# Mutational analysis of an antibody Fv against a bacteriophage protein

The target was a bacteriophage protein with the sequence: MDTNTFTKGIYTAKAHTRKADGGQFEGYVILTRDEGDTPDNTVYEVGATSSSEEEAFEEAKALAHRILGEIEL

The starting Fv, numbered sequentially along each of its heavy and light chains, was: VH: EVQLVESGGGVVQPGGSLRLSCVASGFTFSHFAMNWVRQAPGKGLEWVAFVSYDGSNKYYAESVRGRFTISRDDSKNTVFLQMDSLRPEDTAIYYCAKDLRFNARDGGRPLLAHWGQGTLVTVSS VL: QSALTQPASVSGSPGQSITISCTGTTSDIGGYNYVSWYQQHPGKAPKAIIFDDDIRLSGISNRFSGSKFGNTASLTISGLQAEDEADYYCAAKAKGKSALFGGGTKVTVL

In silico complex, binder last:
């Protein structure tokens, strides 16, 4: 289990970062719902940019926890 | 399971109009932006139009701007494409596609994992 | 508006690796404009396989991988199988909050 991966039931949330304009970074989460042969994926974006990749990654992890926290099993 | 079912295609003369519909199921429709993408016979994919998750932003390919209008009706889980002033080069299979991004506002990052089977539009002179 | 250039066709033998290129200008692909990849079998709708250059969607075989160097994104298919025979499209952001697809590459398994 990677430090960027969090689970709740059939849901897996993975935190990611990418580069953005002006040397900034953006965090986002891929939420996967595994219900058979074709998993369903949703991308949630943090929305704000950060000056460092580490900050963007922490924002993405926080978002992953919030997303999973709102899922009812 | 995500399902997208297009309808409304057919044969029309140049200058005519058609309205395409795409009925969605298996996800919370109001959270996701929707797209139309077309594919002319034997050709590649061409993005056509985008409507944001809340309907507030709409974007079009230059080739259809001013002639096509995308819209959505969340109470019916349906996205529409109104096509006016049709031309022979608009002949294509038209797919609707769901954006993967939660609450997407623009089409600048196409993440189109779920597609319908398409509906054929033929514009013949 | 820039075009995304793909080779018209690529072929390989079963078990080998092939690579499909997608080349744009610096403003199209370089820097911070990320690429997604789509597979389309004959008579079927397209299916997304890679987004943001190298992120494989869940449910997609790890034989598919993406990369980007400079103005060229690449899709690599390792362990080529007959079922990989299909058309492949890259896509990226275009001006005006719009999207742009590449011209497509037909993959043939020999």
């Amino acid at each position: 289990m990677d430090t960027n991966t969090f689970t709740k039931g059939i849901y897996t949330a993975k935190a990611h970062t990418r580069k953005a304009d002006g040397g900034q970074f953006e965090g986002y989460v891929i939420l996967t719902r595994d219900e058979g042969d074709t998993p369903d994926n949703t991308v949630y974006e943090v929305g704000a940019t950060s000056s460092s990749e580490e900050e963007a990654f922490e924002e993405a992890k926080a978002l992953a926890h919030r997303i999973l926290g709102e899922i009812e099993l | 399971e995500v399902q997208l079912v297009e309808s409304g295609g057919g044969v029309v003369q140049p200058g005519g109009s058609l309205r395409l519909s795409c009925v969605a199921s298996g996800f919370t429709f109001s959270h996701f932006a929707m797209n139309w993408v077309r594919q002319a016979p034997g050709k590649g994919l061409e993005w056509v139009a985008f409507v944001s998750y809340d309907g507030s932003n709409k974007y079009y390919a230059e080739s259809v701007r001013g002639r096509f209008t995308i819209s959505r009706d969340d109470s019916k889980n349906t996205v529409f494409l109104q096509m006016d002033s049709l031309r022979p080069e608009d002949t294509a299979i038209y797919y609707c596609a769901k954006d993967l991004r939660f609450n997407a506002r623009d089409g600048g990052r196409p993440l189109l994992a779920h597609w319908g089977q398409g509906t054929l539009v033929t514009v013949s002179s | 508006q820039s075009a995304l250039t793909q080779p018209a066709s690529v072929s390989g033998s079963p078990g080998q690796s092939i690579t499909i290129s997608c080349t744009g200008t610096t403003s199209d692909i370089g820097g911070y404009n990320y690429v997604s990849w789509y597979q389309q079998h004959p008579g079927k709708a397209p299916k997304a396989i890679i987004f943001d250059d190298d992120i494989r969607l869940s449910g997609i075989s790890n034989r598919f991988s993406g990369s980007k160097f400079g103005n060229t994104a690449s899709l690599t298919i390792s362990g080529l199988q007959a079922e990989d025979e299909a058309d492949y499209y890259c896509a990226a952001k275009a001006k005006g909050k719009s999207a742009l697809f590449g011209g497509g590459t037909k993959v043939t398994v020999l």

Nothing was measured in the laboratory: the structures were computed, and each effect was judged by how a predictive model rated the interface.

## Heavy L100Q

Heavy Leu100, in CDR-H3, rested against target Asn41 and paired its backbone with that of target Val43. Replacing it with glutamine was predicted to be helpful, and this variant became the reference.

Gln100 kept both interactions and added hydrogen bonds to target Asp40 and the backbone of Asn41. An amide probably suited this polar stretch of strand better than leucine, whose side chain cannot form such bonds.

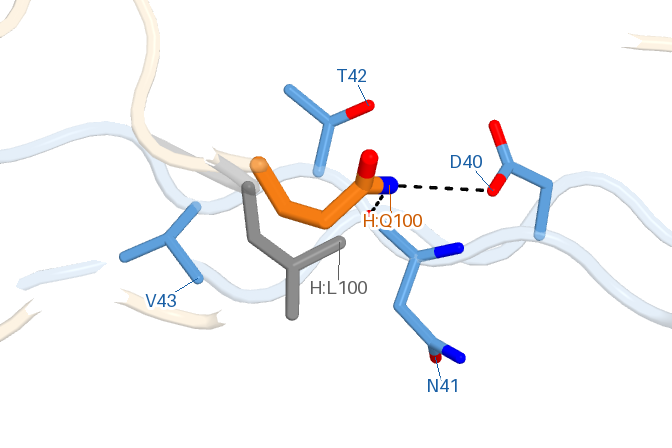
Heavy L100Q beside target Asp40, Asn41, Thr42 and Val43, with the old side chain in gray, the new one in orange and target residues in blue. In every panel, a dashed line is a polar contact in that particular model; the discussion ignores those that don't recur across predictions.

## Light L57R

Light Leu57, in CDR-L2, only grazed target Asn41. Its mutation to arginine produced a large predicted loss, and the leucine was kept.

The complex could not be modelled with confidence, so the new contacts were unknown. A long, charged side chain may have been hard to accommodate here.

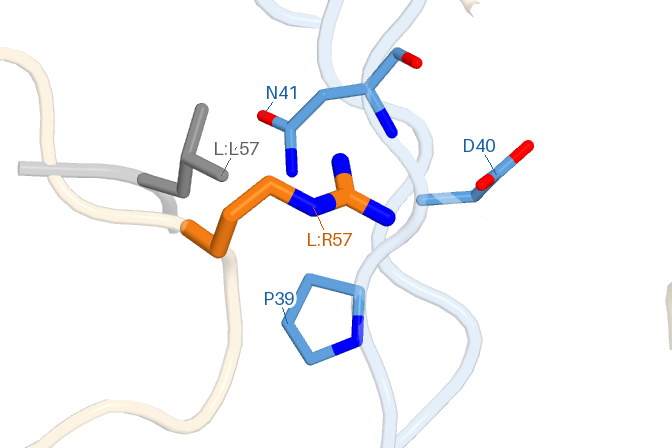
Light L57R, laid onto the reference pose, near target Pro39, Asp40 and Asn41.

## Light D52W

Light Asp52, also in CDR-L2, formed a salt bridge with target Arg18 and a hydrogen bond to target Tyr28. Tryptophan in its place was predicted to be harmless but no improvement, so the reference stood.

Trp52 lay against target Arg18, Tyr28 and Val43. Packing by the broad indole ring apparently made up for the lost polar bonds.

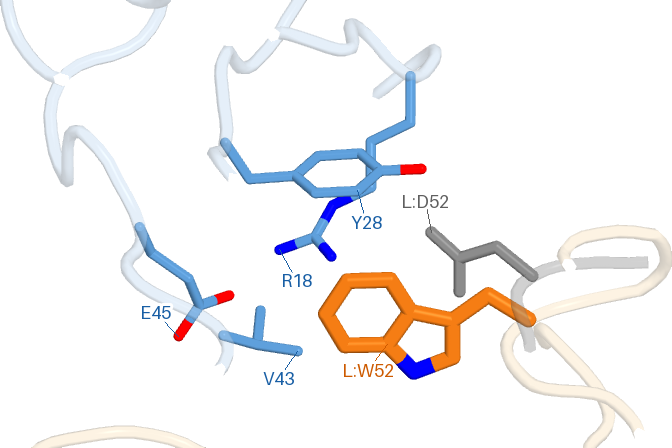
Light D52W with target Arg18, Tyr28, Val43 and Glu45.

## Heavy F102T

Heavy Phe102, in CDR-H3, shared backbone hydrogen bonding with target Val43 and leaned on target Tyr44. With threonine here, the modelled interaction became much weaker, and the mutation was dropped.

Thr102 preserved the backbone pairing, still touched Tyr44 and even added a hydrogen bond to the Val43 backbone. That bond was probably a poor substitute for the broad surface that an aromatic ring offers a tyrosine.

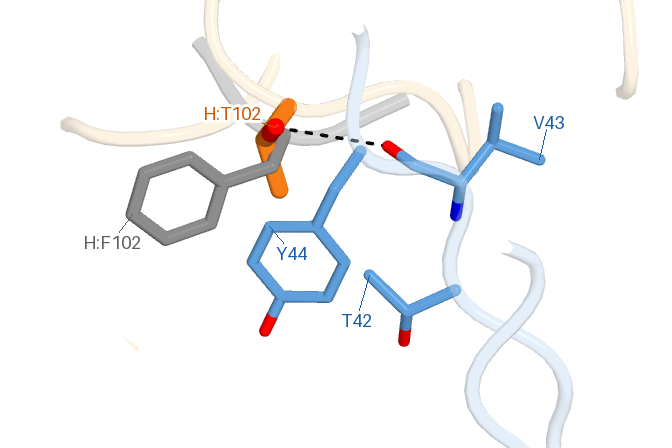
Heavy F102T with target Thr42, Val43 and Tyr44.

## Heavy Q100H

Heavy Gln100, which bonded to target Asp40 and the backbones of Asn41 and Val43, was next changed to histidine. The variant was inferior by the score, and glutamine remained.

His100 held the Asn41 and Val43 contacts but lost the bond to Asp40, while light Ile55 lost contact with target Ile30. The rigid ring may have adapted less well to this strand than a flexible amide.

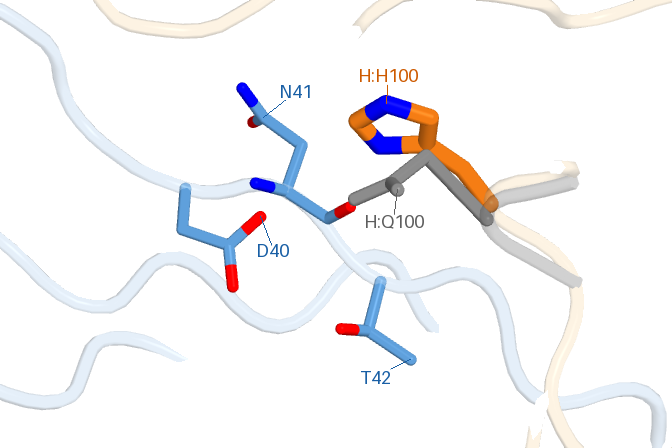
Heavy Q100H with target Asp40, Asn41 and Thr42.

## Light L57H

Histidine was also tried in place of light Leu57, with its marginal contact to target Asn41. This mutation was predicted to be harmful and was not retained.

His57 reached Asn41 no better. Elsewhere, contacts around target Arg18 and Lys19 were rearranged, with both gains and losses that left the outcome unexplained. Together with L57R, the result suggested a preference for a nonpolar residue here.

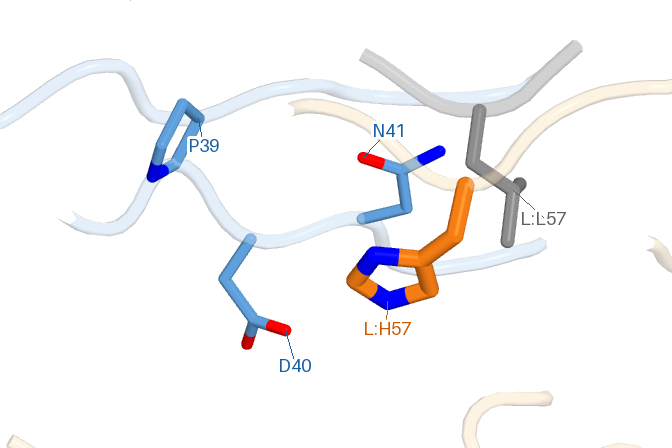
Light L57H with target Pro39, Asp40 and Asn41.

## Heavy K98I

Heavy Lys98, at the base of CDR-H3, made only glancing contact with target Asp40. The isoleucine variant was predicted to bind more weakly and was set aside.

Ile98 had no stable contact with the target, and heavy Gln100 exchanged its bond to the Asn41 backbone for contacts with target Thr42. Lysine may have offered favorable charge near Asp40 or helped to position the loop.

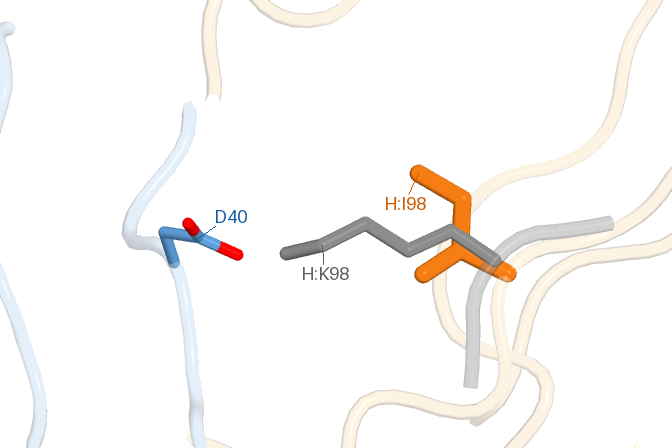
Heavy K98I with target Asp40.

## Heavy L111R and light Y32W

Heavy Leu111, in CDR-H3, brushed target Val43, while light Tyr32, in CDR-L1, had been modelled against target Lys19, Ala20 and Asp21. Changing them to arginine and tryptophan, respectively, gave a large predicted loss, and neither was kept.

No reliable structure of the complex emerged. A charge beside Val43 or a bulkier ring in CDR-L1 could have been responsible, but the two effects could not be separated.

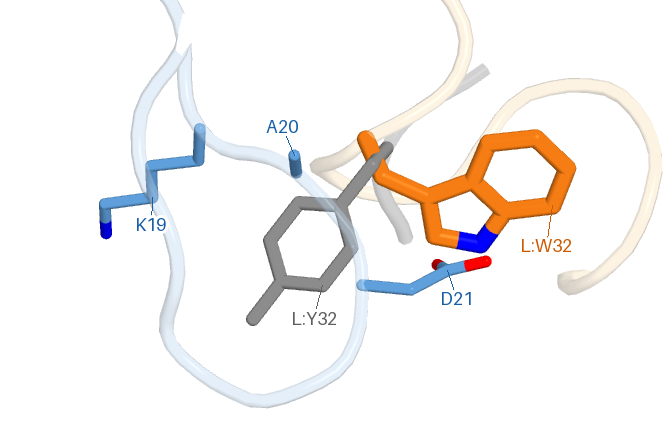
Light Y32W, laid onto the reference pose, near target Lys19, Ala20 and Asp21.

## Heavy F32V and light F51Y

Heavy Phe32, in CDR-H1, sat against target Thr42, and the framework residue light Phe51 against target Tyr28 and Val43. A variant with valine at the former position and tyrosine at the latter was far inferior by the score, leaving the reference unchanged.

Its placement on the target was uncertain. Valine could have removed useful packing, or the tyrosine hydroxyl could have intruded on a nonpolar patch, but neither mutation was tested alone.

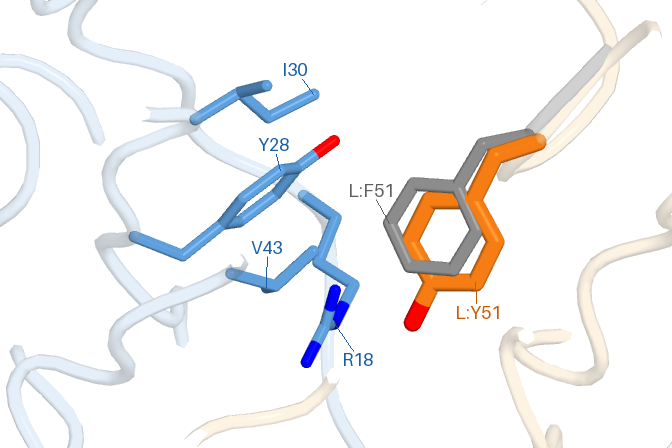
Light F51Y, laid onto the reference pose, near target Arg18, Tyr28, Ile30 and Val43.

## Heavy A113Q and light S58Y

Heavy Ala113, in CDR-H3, had no persistent target contact. Light Ser58, in CDR-L2, hydrogen-bonded to target Thr32 and touched both it and Pro39. With glutamine replacing the alanine and tyrosine the serine, the modelled interaction grew stronger, and both mutations entered the reference.

Gln113 packed against target Asp40 and Asn41, bonding to the side chain and backbone of Asn41. Tyr58 covered Thr32, Asp34 and Pro39 and formed a hydrogen bond to Asp34 instead of Thr32. Both longer side chains reached additional target surface, a plausible source of the gain, although their separate contributions were unknown.

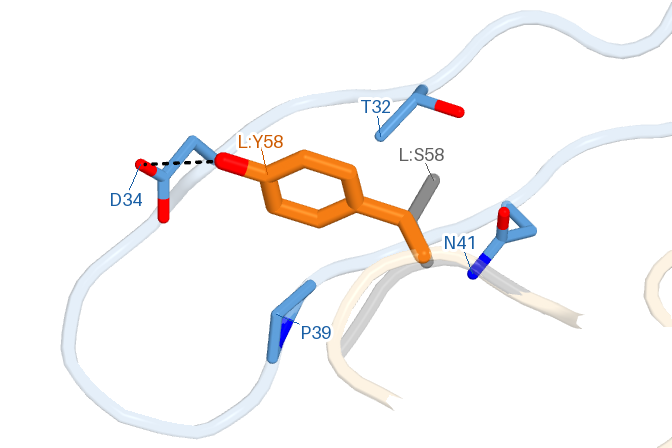
Light S58Y with target Thr32, Asp34, Pro39 and Asn41.

## Light I55H

Light Ile55, in CDR-L2, nestled against target His16, Tyr28 and Ile30. Substituting histidine led to a predicted loss, so isoleucine stayed.

His55 still touched His16 and made a hydrogen bond to Tyr28, but no longer packed against Tyr28 or Ile30. This patch seemed to value nonpolar contact above an added polar bond.

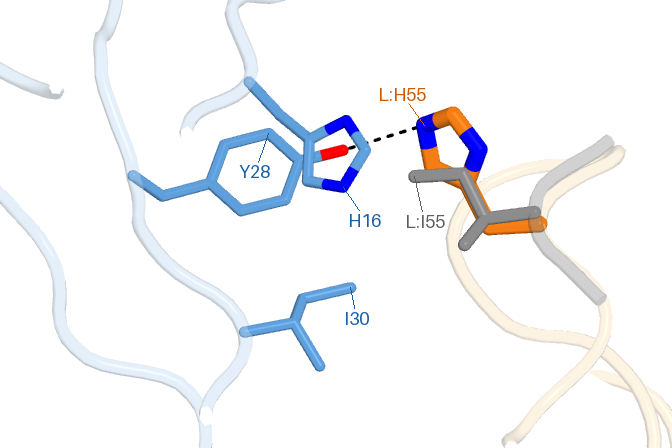
Light I55H with target His16, Tyr28 and Ile30.

## Light D52R

Light Asp52, still paired with target Arg18 and Tyr28, had its charge reversed by mutation to arginine. The variant was predicted to bind much more weakly and was discarded.

Arg52 packed against Tyr28 and found a salt bridge with target Glu45, but it brought a positive charge close to Arg18. Because neutral tryptophan had been tolerated, repulsion was a likelier cause than loss of the original salt bridge.

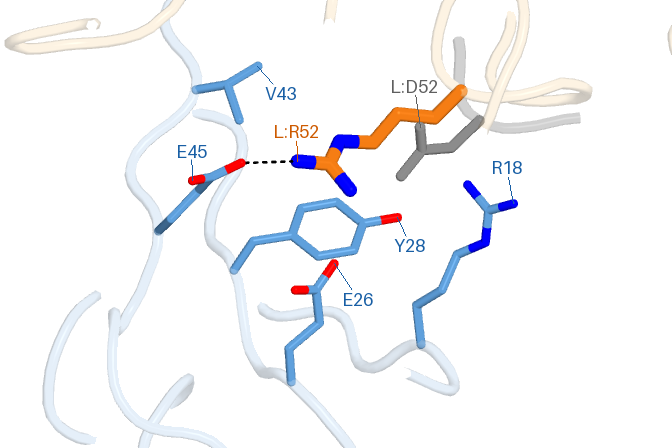
Light D52R with target Arg18, Glu26, Tyr28, Val43 and Glu45.

## Heavy Q100S and light Y58S

Heavy Gln100 engaged target Asp40, Asn41 and Val43, and light Tyr58 engaged target Thr32, Asp34 and Pro39. Shortening both to serine made essentially no predicted difference, and the reference kept its glutamine and tyrosine.

Ser100 maintained the bonds to the Asn41 and Val43 backbones but not to Asp40, while Ser58 touched Thr32 and Pro39 without reaching Asp34. Heavy Gln113 gained a bond to the backbone of target Pro39 and may have compensated. The contacts with the two aspartates thus appeared dispensable in this background, although opposing effects of the mutations could not be excluded.

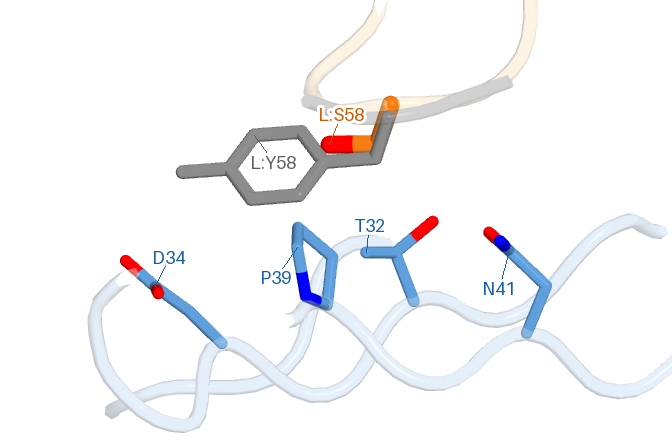
Light Y58S with target Thr32, Asp34, Pro39 and Asn41.

## Light F51K

Light Phe51, which now rested on target Val43, was changed to lysine. This was predicted to be very harmful, and phenylalanine was retained.

The model gave no dependable arrangement for the complex. Lysine would have put a charge against a nonpolar surface near target Arg18, which plausibly accounted for the loss.

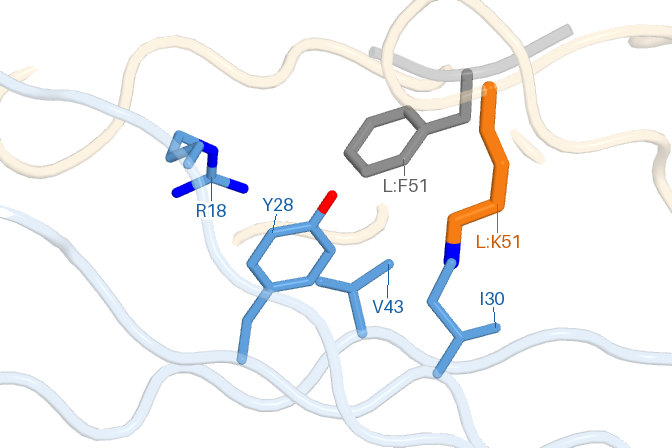
Light F51K, laid onto the reference pose, near target Arg18, Tyr28, Ile30 and Val43.

## Light D53V

Light Asp53, in CDR-L2, made no lasting contact with the target. The valine variant was superior by the score and became the reference.

Val53 did not engage the target either, but contacts changed elsewhere. The backbones of heavy Val2 and Gly26 bonded to target Glu35 and Arg33, respectively, and heavy Arg101 traded packing on target Val43 for a salt bridge with Glu45. Heavy Gln113 lost its bond to the side chain of target Asn41. The benefit was presumably indirect, perhaps through altered loop shape or charge, and the contacts did not establish its cause.

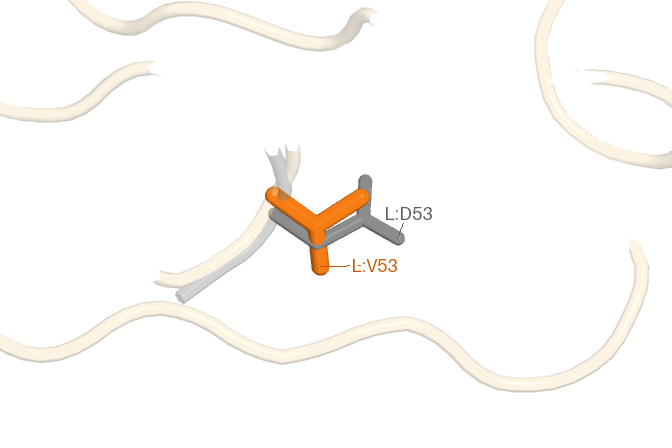
Light D53V, with the previous binder laid onto the new pose and no target residue close enough to be drawn.

## Heavy K98L

Heavy Lys98, still at the fringe of target Asp40, was replaced with leucine. A large predicted loss followed, and the reference was unchanged.

Like isoleucine, leucine made no stable target contact, and heavy Gln100 again acquired a bond to target Thr42. Heavy Arg101 also came close to the like-charged target Arg18, and heavy Val2 lost its bond to target Glu35. The two substitutions suggested that lysine mattered through charge or loop support more than through direct contact.

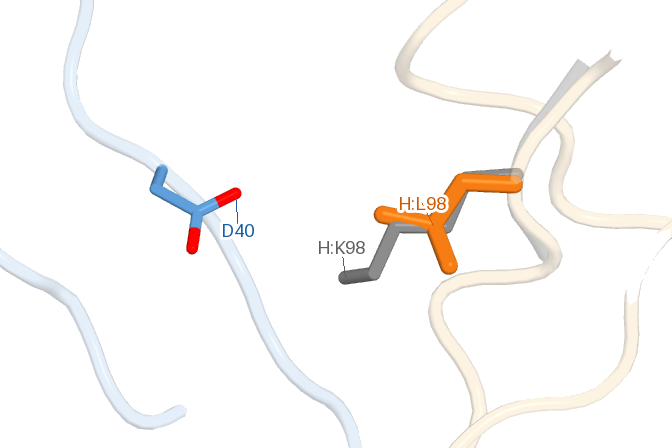
Heavy K98L with target Asp40.

## Heavy L111M and light Y58V

Heavy Leu111 lightly touched target Val43. Light Tyr58 now lay against target Lys14 and Thr32, with its backbone bonded to target Asn41. When they became methionine and valine, respectively, the modelled interaction weakened sharply, and neither mutation was adopted.

Met111 packed against Val43, while Val58 kept the Thr32 and Asn41 contacts and touched Pro39 instead of Lys14. The heavy Val2 bond to target Glu35 and the heavy Arg101 salt bridge with target Glu45 disappeared. Either mutation might have shifted the interface. Since serine at light position 58 had been tolerated in an earlier pair, smaller size alone was not a secure explanation.

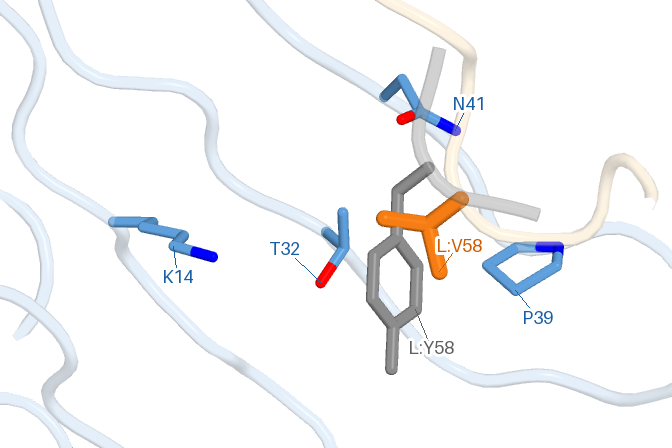
Light Y58V with target Lys14, Thr32, Pro39 and Asn41.

## The resulting design and the preferences of the target

The best design combined heavy L100Q and A113Q with light D53V and S58Y. Its interface was modelled with confidence, and it was predicted to bind much more tightly than the starting Fv.

Its sequence was: VH: EVQLVESGGGVVQPGGSLRLSCVASGFTFSHFAMNWVRQAPGKGLEWVAFVSYDGSNKYYAESVRGRFTISRDDSKNTVFLQMDSLRPEDTAIYYCAKDQRFNARDGGRPLLQHWGQGTLVTVSS VL: QSALTQPASVSGSPGQSITISCTGTTSDIGGYNYVSWYQQHPGKAPKAIIFDVDIRLYGISNRFSGSKFGNTASLTISGLQAEDEADYYCAAKAKGKSALFGGGTKVTVL

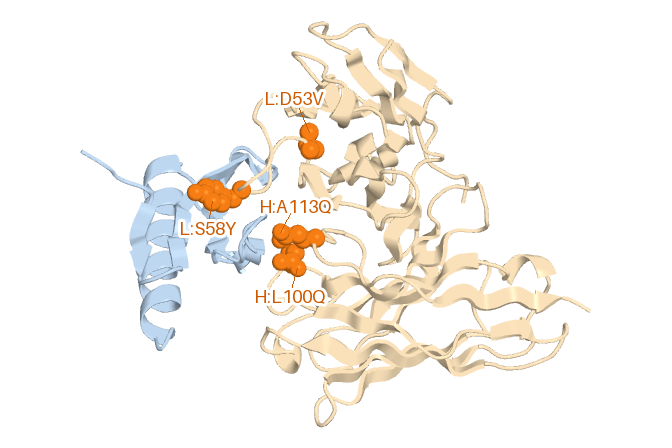
The whole final complex, with the target in pale blue, the binder in pale orange and the side chains that differ from the start as orange spheres.

The predictions favored an interface built on the target strand from Asp40 to Glu45. Heavy positions 100 and 102 paired their backbones with target Val43, and position 102 preferred an aromatic ring against Tyr44. Target Pro39 to Asn41 suited neutral hydrogen-bonding side chains, notably glutamine at heavy 100 and, as part of a paired change, at heavy 113. Heavy Arg101 and Arg109 supplied positive charge to target Glu45.

On the light chain, the predictions favored nonpolar Phe51 and Ile55 over target Tyr28, Ile30 and Val43, with leucine at position 57. Position 52 accepted aspartate or tryptophan beside target Arg18. Tyrosine fitted at position 58 near target Thr32 without being shown to be essential, and valine was preferred to aspartate at position 53 despite making no steady contact.

The predictions disfavored positive charge at light 51, 52 or 57, histidine at light 55, light 57 or heavy 100, threonine at heavy 102, and aliphatic replacements for heavy Lys98. A new hydrogen bond or salt bridge did not appear to repay lost nonpolar packing or a nearby like charge, and even residues that scarcely touched the target could be costly to change.